Editing a minibinder against Immunity protein 22

The target is Immunity protein 22 from Hymenobacter, possibly a single domain of it.

Target sequence: MANYMQVNVAELSWEEVKEHIYTLDGSLPDTYVLDVNCDDWYMWVDFINTNYKVVFRYTNEQEHEKIDFAAVLECWNNVDAENWPLARIFVGDIQIRCFFLAEDIIDGDIDPREFKKPDDHLQLIHYLTSISKLLGKQVVVLSEGTRIEDNNRFNPEPLLTIQQGGIWTSEYWL

Starting binder sequence: MLVRGKFDDEIYEVEVKNPFELAGAFKDIILEGKPKLVILSTIKDGKLHSTKGENLTLQQFYKKVEKLFHKAE

Modelled complex:
């Protein structure tokens, strides 16, 4: 698979990034780290709880200042719609929400309406890069509704791909 | 918010104020275990907006519900 359709995000102006990545179309893009294991989850939770402000809800009315991963594990093993966890992670002036979608995916979403200045973008990039380095894995940001096909192929292509060597978007979005 | 879910050819409609109420309204259907075909519909500005039908687990359904409420903020 050729890489000639990818563009280094550092080469884009803020106006290009806002228009093409943080598009105000009513959708909420998703973040993912695929193919994670339990050790990845423990590392991620520890990193989030150490470095960011969190609002974590395990029960429908109780909020906590830290992700309680034991509660997340219990929820995966004993599904109860009234007690599903949600973490709101405050990254500068934006938030990333984790829904604890599955044991093998670290998920999240972002809200383009929150991206008002270049620093908001840079804060997201710093977060995603930190996660990629922490876990040694690719992190992607996908338009809402992107299909994840066999072999972790994405349709359409990701809004952002973070991996060793850089931070990329597709010419498709430009 | 009025939300309509279609599960295995049955349609369920509920008016809810928050994601918890929505998840509670459908928990018995979803907790039967396996992914179910789900179509969520909402009314915005007098127009019906429906999702494409998807086979969703409970966790995926919950995420969609949370997104619907967040978008309305």

Every structure and effect described here is a computational prediction, with no laboratory measurement behind it.

Trial 1. F20->L edits the binder's first helix, where F20 rests against target loop residues N60 and E82. Predicted affinity rises sharply, and the variant becomes the baseline. L20 keeps both partners, while binder T51 gains a hydrogen bond to target E144. The smaller side chain may let the binder seat better, but the local contacts do not explain so large a gain.

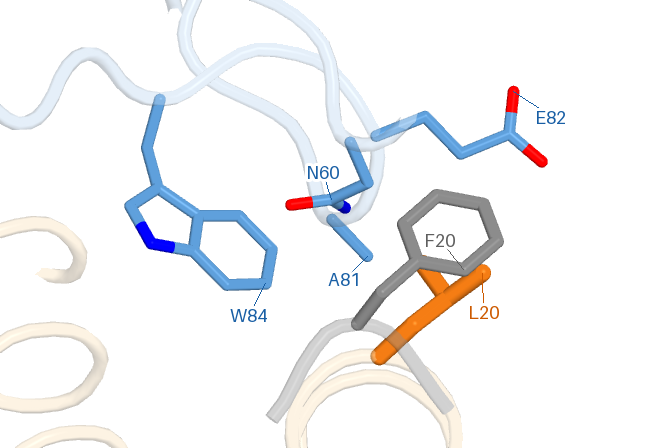
F20->L is shown with target N60, A81, E82 and W84, with the old side chain in gray, the new one in orange and target residues in blue. In every panel, a dashed line is a polar contact in that particular model; only those that persist from model to model count as bonds in the text.

Trial 2. Q59->R + H70->F changes the second helix. Q59 hydrogen-bonds to the target backbone at F99 and lies against L101. H70 contacts target L28, R97 and D111, hydrogen-bonding to D111 through its side chain and to R113 through its backbone. The variant underperforms badly in silico and is dropped. No reliable binding mode emerges, and this pair alone cannot show which edit is responsible.

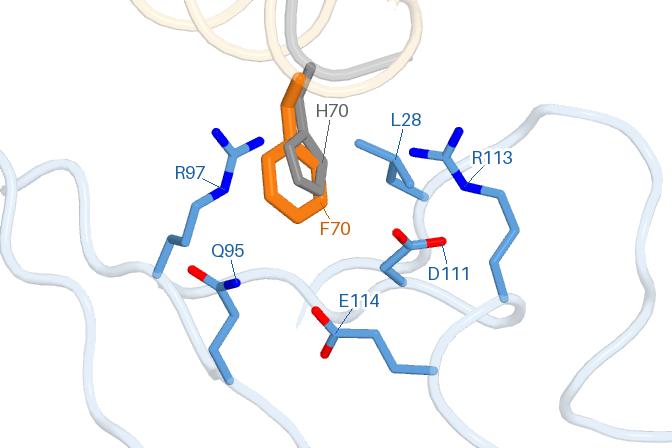
H70->F is shown near target L28, R97, D111 and R113.

Trial 3. K63->D + K71->F replaces two second-helix lysines. K63 forms a salt bridge with target D30, hydrogen-bonds to Y32 and contacts F99 and L101. K71 pairs with target E144, leans on L28 and bonds to R113 through its backbone. Predicted affinity falls steeply, so the baseline stands. The variant's placement is uncertain, but removing two positive charges and putting an aspartate near target D30 probably suits this acidic surface poorly.

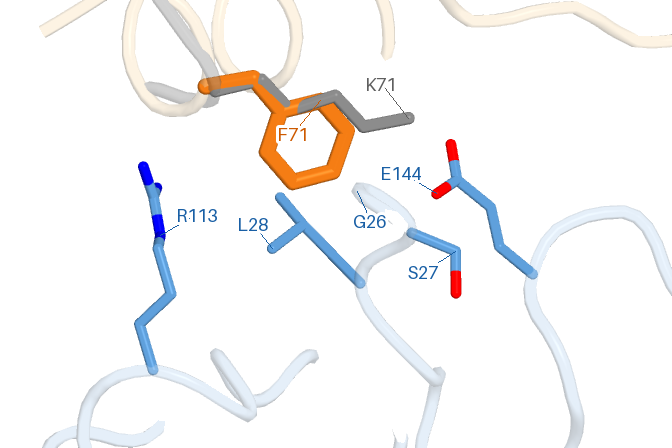
K71->F is overlaid on the baseline pose beside target L28, R113 and E144.

Trial 4. P19->W + K63->N alters a first-helix proline that grazes target W84, along with the lysine bridging to target D30. This design is expected to be a much weaker binder and is set aside. It has no dependable pose. Asparagine cannot form the salt bridge, and tryptophan could crowd the interface or disturb the helix, so either may contribute.

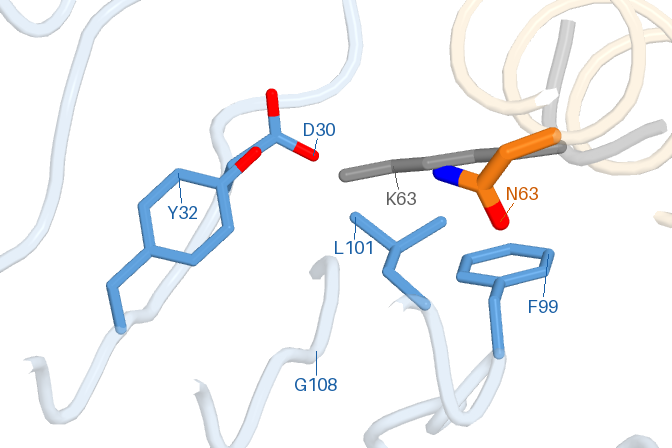
K63->N is overlaid on the baseline pose beside target D30, Y32, F99 and L101.

Trial 5. H70->F is made alone, at the histidine that sits among target L28, R97 and D111. Predicted affinity decreases greatly, and the edit is not kept. F70 still contacts L28 and R97 and retains the backbone bond to R113, but loses D111; binder L58 also leaves target V79. The site likely needs a polar ring, since phenylalanine offers the aspartate no hydrogen-bond donor.

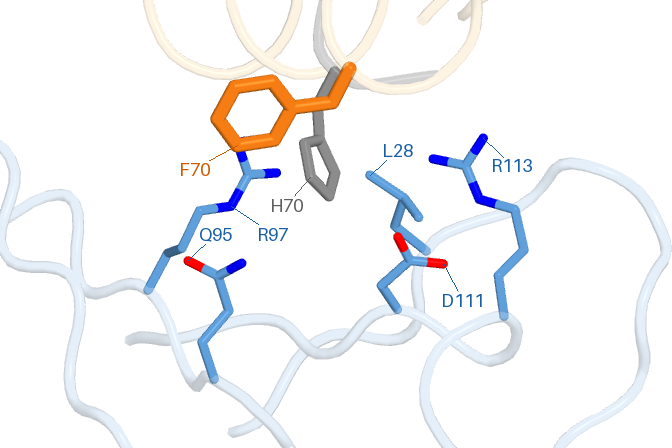
H70->F is shown with target L28, R97, D111 and R113.

Trial 6. In T51->I + Q59->R, T51 lies in the binder's fourth strand and hydrogen-bonds to target E144, while Q59 contacts the target at F99 and L101. The pair outperforms the baseline in silico and replaces it. I51 rests against E144 without a hydrogen bond, and R59 gives up the F99 backbone bond but lies against target W76 and L101. Binder E66 gains target W84, while binder L58 and K67 lose contact with V79 and E144, respectively. Arginine's reach to a tryptophan may help, although neither edit is isolated. Q59->R is evidently tolerable here, which points to H70->F as the problem in trial 2.

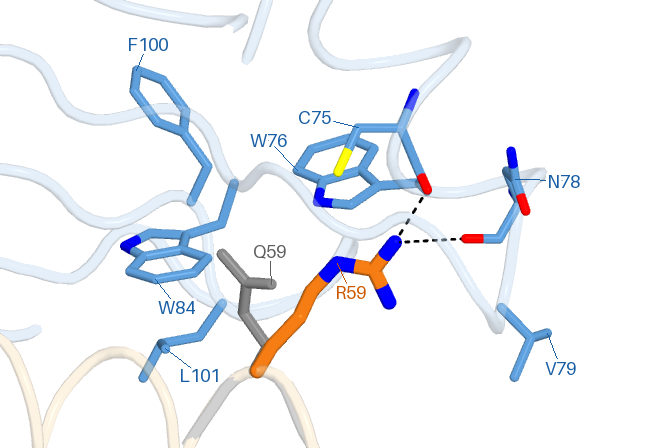
Q59->R is shown with target W76, V79, W84 and L101.

Trial 7. I51->M + K71->R changes two residues that meet target E144. I51 packs against it, while K71 forms a salt bridge with it, contacts L28 and hydrogen-bonds to the target at G26 and R113. Predicted affinity falls, and both edits are discarded. M51 only brushes E144. R71 keeps the salt bridge and the G26 bond but loses L28 and R113, and binder E66 loses a hydrogen bond to target W84. With charge preserved, a poorer fit at either position is the likely cause.

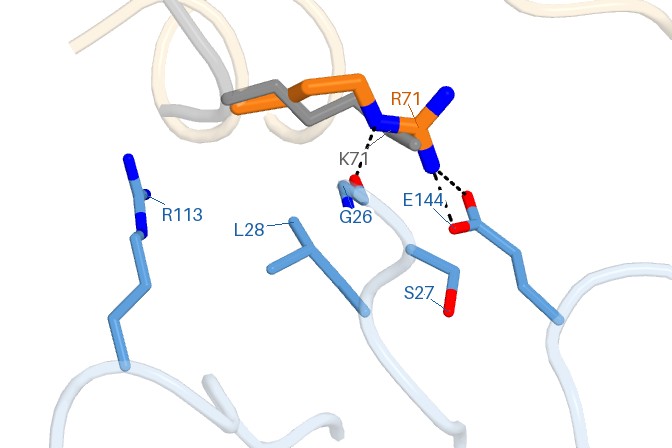
K71->R is shown with target G26, L28, R113 and E144.

Trial 8. H70->F is applied to the baseline from trial 6, where H70 still hydrogen-bonds to target D111. The variant underperforms by a wide margin in silico, leaving the baseline unchanged. This time the complex cannot be modelled with confidence, consistent with the histidine helping to hold the binder in place.

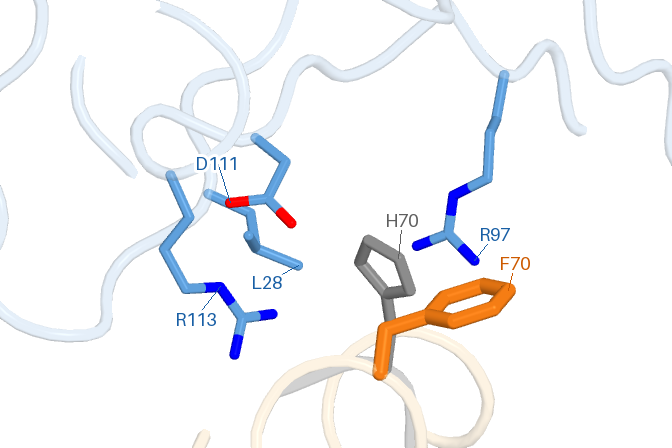
H70->F is overlaid on the baseline pose among target L28, R97, D111 and R113.

Trial 9. G24->R + Q60->S edits a first-helix glycine with no consistent target contact and a second-helix glutamine at the fringe of target L101. Predicted affinity increases, and both edits enter the baseline. R24 lies along target E82 and forms a salt bridge with it, while S60 remains marginal. Binder K63 and K67 lose packing against target L101 and D109, respectively. The added charge pair is a plausible source of the gain, though the serine's share is unknown.

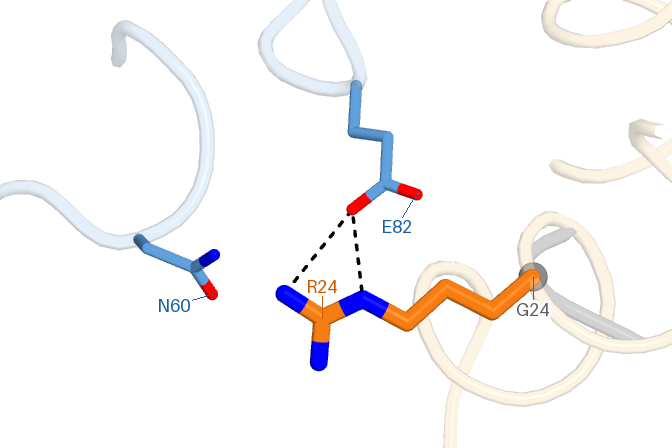
G24->R is shown with target N60 and E82.

Trial 10. P19->A + H70->F replaces the proline that skims target W84 and the histidine bonded to target D111. The result is expected to be a far weaker binder and is not carried forward. No convincing pose is found. Earlier trials suggest that H70->F could account for the loss, so little is learned about alanine at position 19.

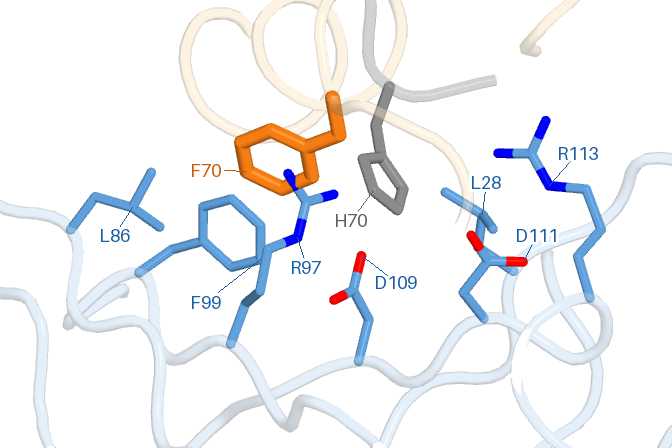
H70->F is overlaid on the baseline pose near target L28, R97, D111 and R113.

Trial 11. H70->F is tested alone on the baseline from trial 9, where the histidine retains target L28, R97, D111 and R113 as partners. Predicted affinity falls heavily, and H70 stays. F70 contacts target R97 and F99 and keeps the backbone bond to R113, but leaves L28 and D111. The new aromatic contact apparently cannot make up for the histidine's hydrogen bond and fit.

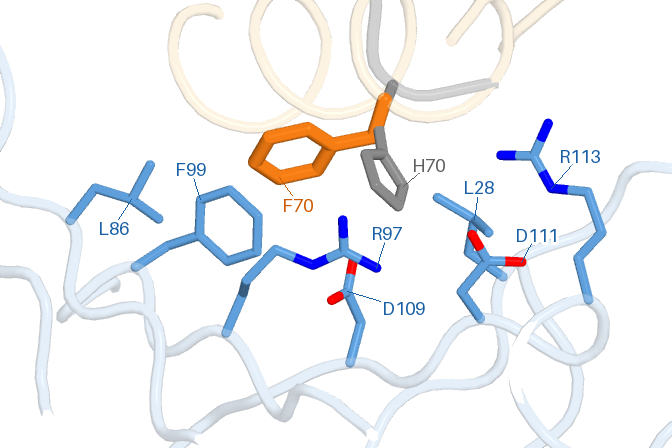
H70->F is shown with target L28, R97, F99, D111 and R113.

Trial 12. Y62->E + K67->Y changes the middle of the second helix. Y62 lies against target W84 and hydrogen-bonds to the backbone of A81. K67 forms salt bridges with target D30 and D109, and both packs against L28 and bonds to its backbone. Predicted affinity decreases drastically, and the baseline is retained. The binding mode is unresolved. Losing the aromatic packing, the salt bridges or both is a likely cause, and the added glutamate may be repelled by the acidic surface.

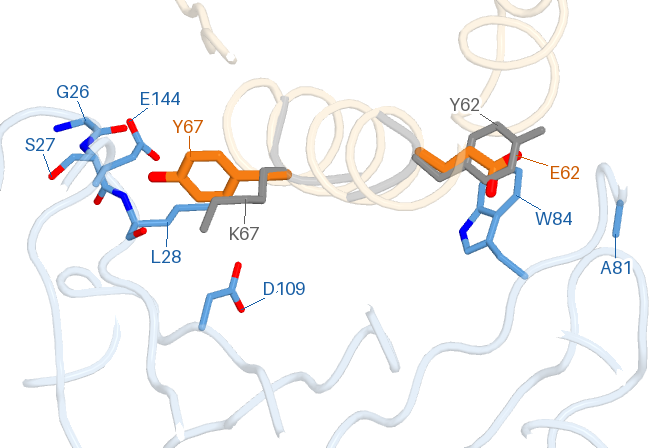
Y62->E + K67->Y is overlaid on the baseline pose near target L28, A81, W84 and D109.

Trial 13. I39->E + H70->F combines an edit in the binder's third strand, where I39 has no persistent target contact, with replacement of the histidine facing target D111. The variant strongly underperforms in silico and is dropped. Its position on the target is uncertain. The histidine's loss probably suffices, masking any effect of glutamate on the binder's fold.

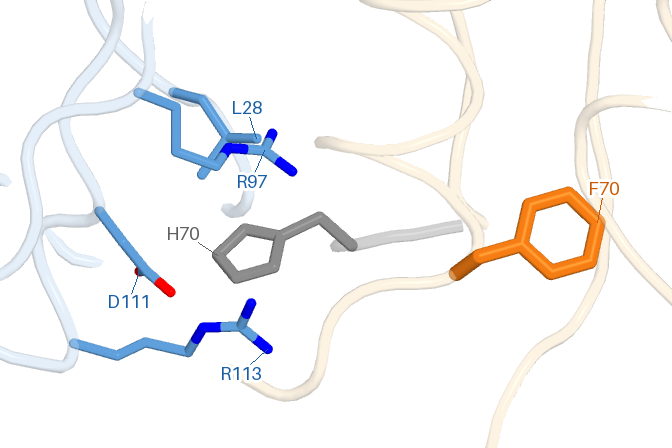
H70->F is overlaid on the baseline pose beside target L28, R97, D111 and R113.

Trial 14. T57->D + H70->F pairs the same replacement of target D111's partner with an edit at T57, a binder loop residue without regular target contact. A much weaker binder is expected, so neither edit is kept. Again there is no trustworthy pose. The aspartate does not rescue H70->F, and its own effect cannot be separated.

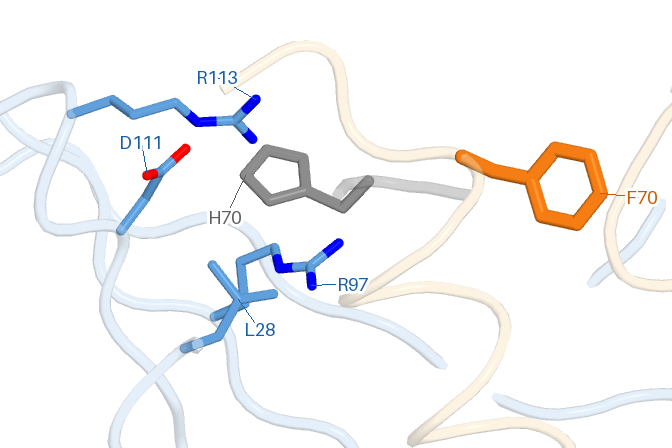
H70->F is overlaid on the baseline pose with target L28, R97, D111 and R113.

Trial 15. Y62->L + E66->Y edits two second-helix residues that contact target W84. Y62 also bonds to the target backbone at A81, while E66 hydrogen-bonds to W84, forms a salt bridge with target R57 and touches F99. Predicted affinity falls substantially, and the baseline holds. L62 packs against A81 and W84, and Y66 against target L86 and F99, but those hydrogen bonds and the salt bridge disappear. Binder K27 also loses its salt bridge to target E82. Binder L20 gains contact with E82, and binder L58 and R59 with target V79, yet extra packing seems a poor substitute for the polar interactions.

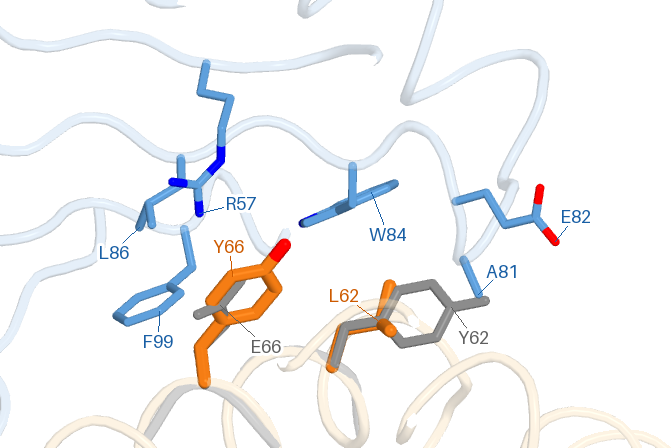
Y62->L + E66->Y is shown with target R57, A81, W84, L86 and F99.

The best design overall is the baseline from trial 9, carrying F20->L + G24->R + T51->I + Q59->R + Q60->S. Its interface is modelled confidently, and its predicted affinity is far above that of the starting design.

Final binder sequence: MLVRGKFDDEIYEVEVKNPLELARAFKDIILEGKPKLVILSTIKDGKLHSIKGENLTLRSFYKKVEKLFHKAE

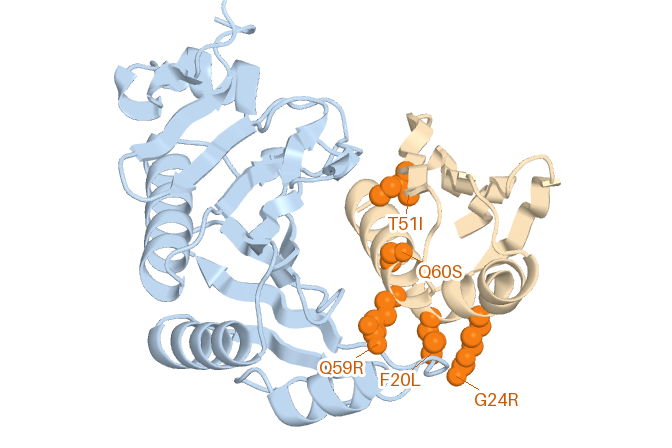
The final complex is shown with the target in pale blue, the binder in pale orange and the side chains that differ from the start as orange spheres.

The predictions favor a binder whose second helix carries most of the interface and matches the target's charges. The clearest preference is for histidine over phenylalanine at binder position 70, where it can hydrogen-bond to target D111. Lysines suit binder positions 63, 67 and 71, meeting target D30 and D107, D30 and D109, and E144, respectively. Binder Y62 and E66 supply packing and hydrogen bonds around target A81 and W84, with E66 also pairing with R57. Support for these five residues comes from modelled contacts and paired edits, so their individual importance is less certain.

Around this core, the predictions favor leucine over phenylalanine at binder position 20, which lies against target W84 in the final model. They are also consistent with long, positive side chains at binder positions 24 and 27 for target E82, and at 59 for target W76. They argue against removing the lysines' charge, adding acidic residues near the target's aspartates, or trading hydrogen bonds and salt bridges for hydrophobic contact alone.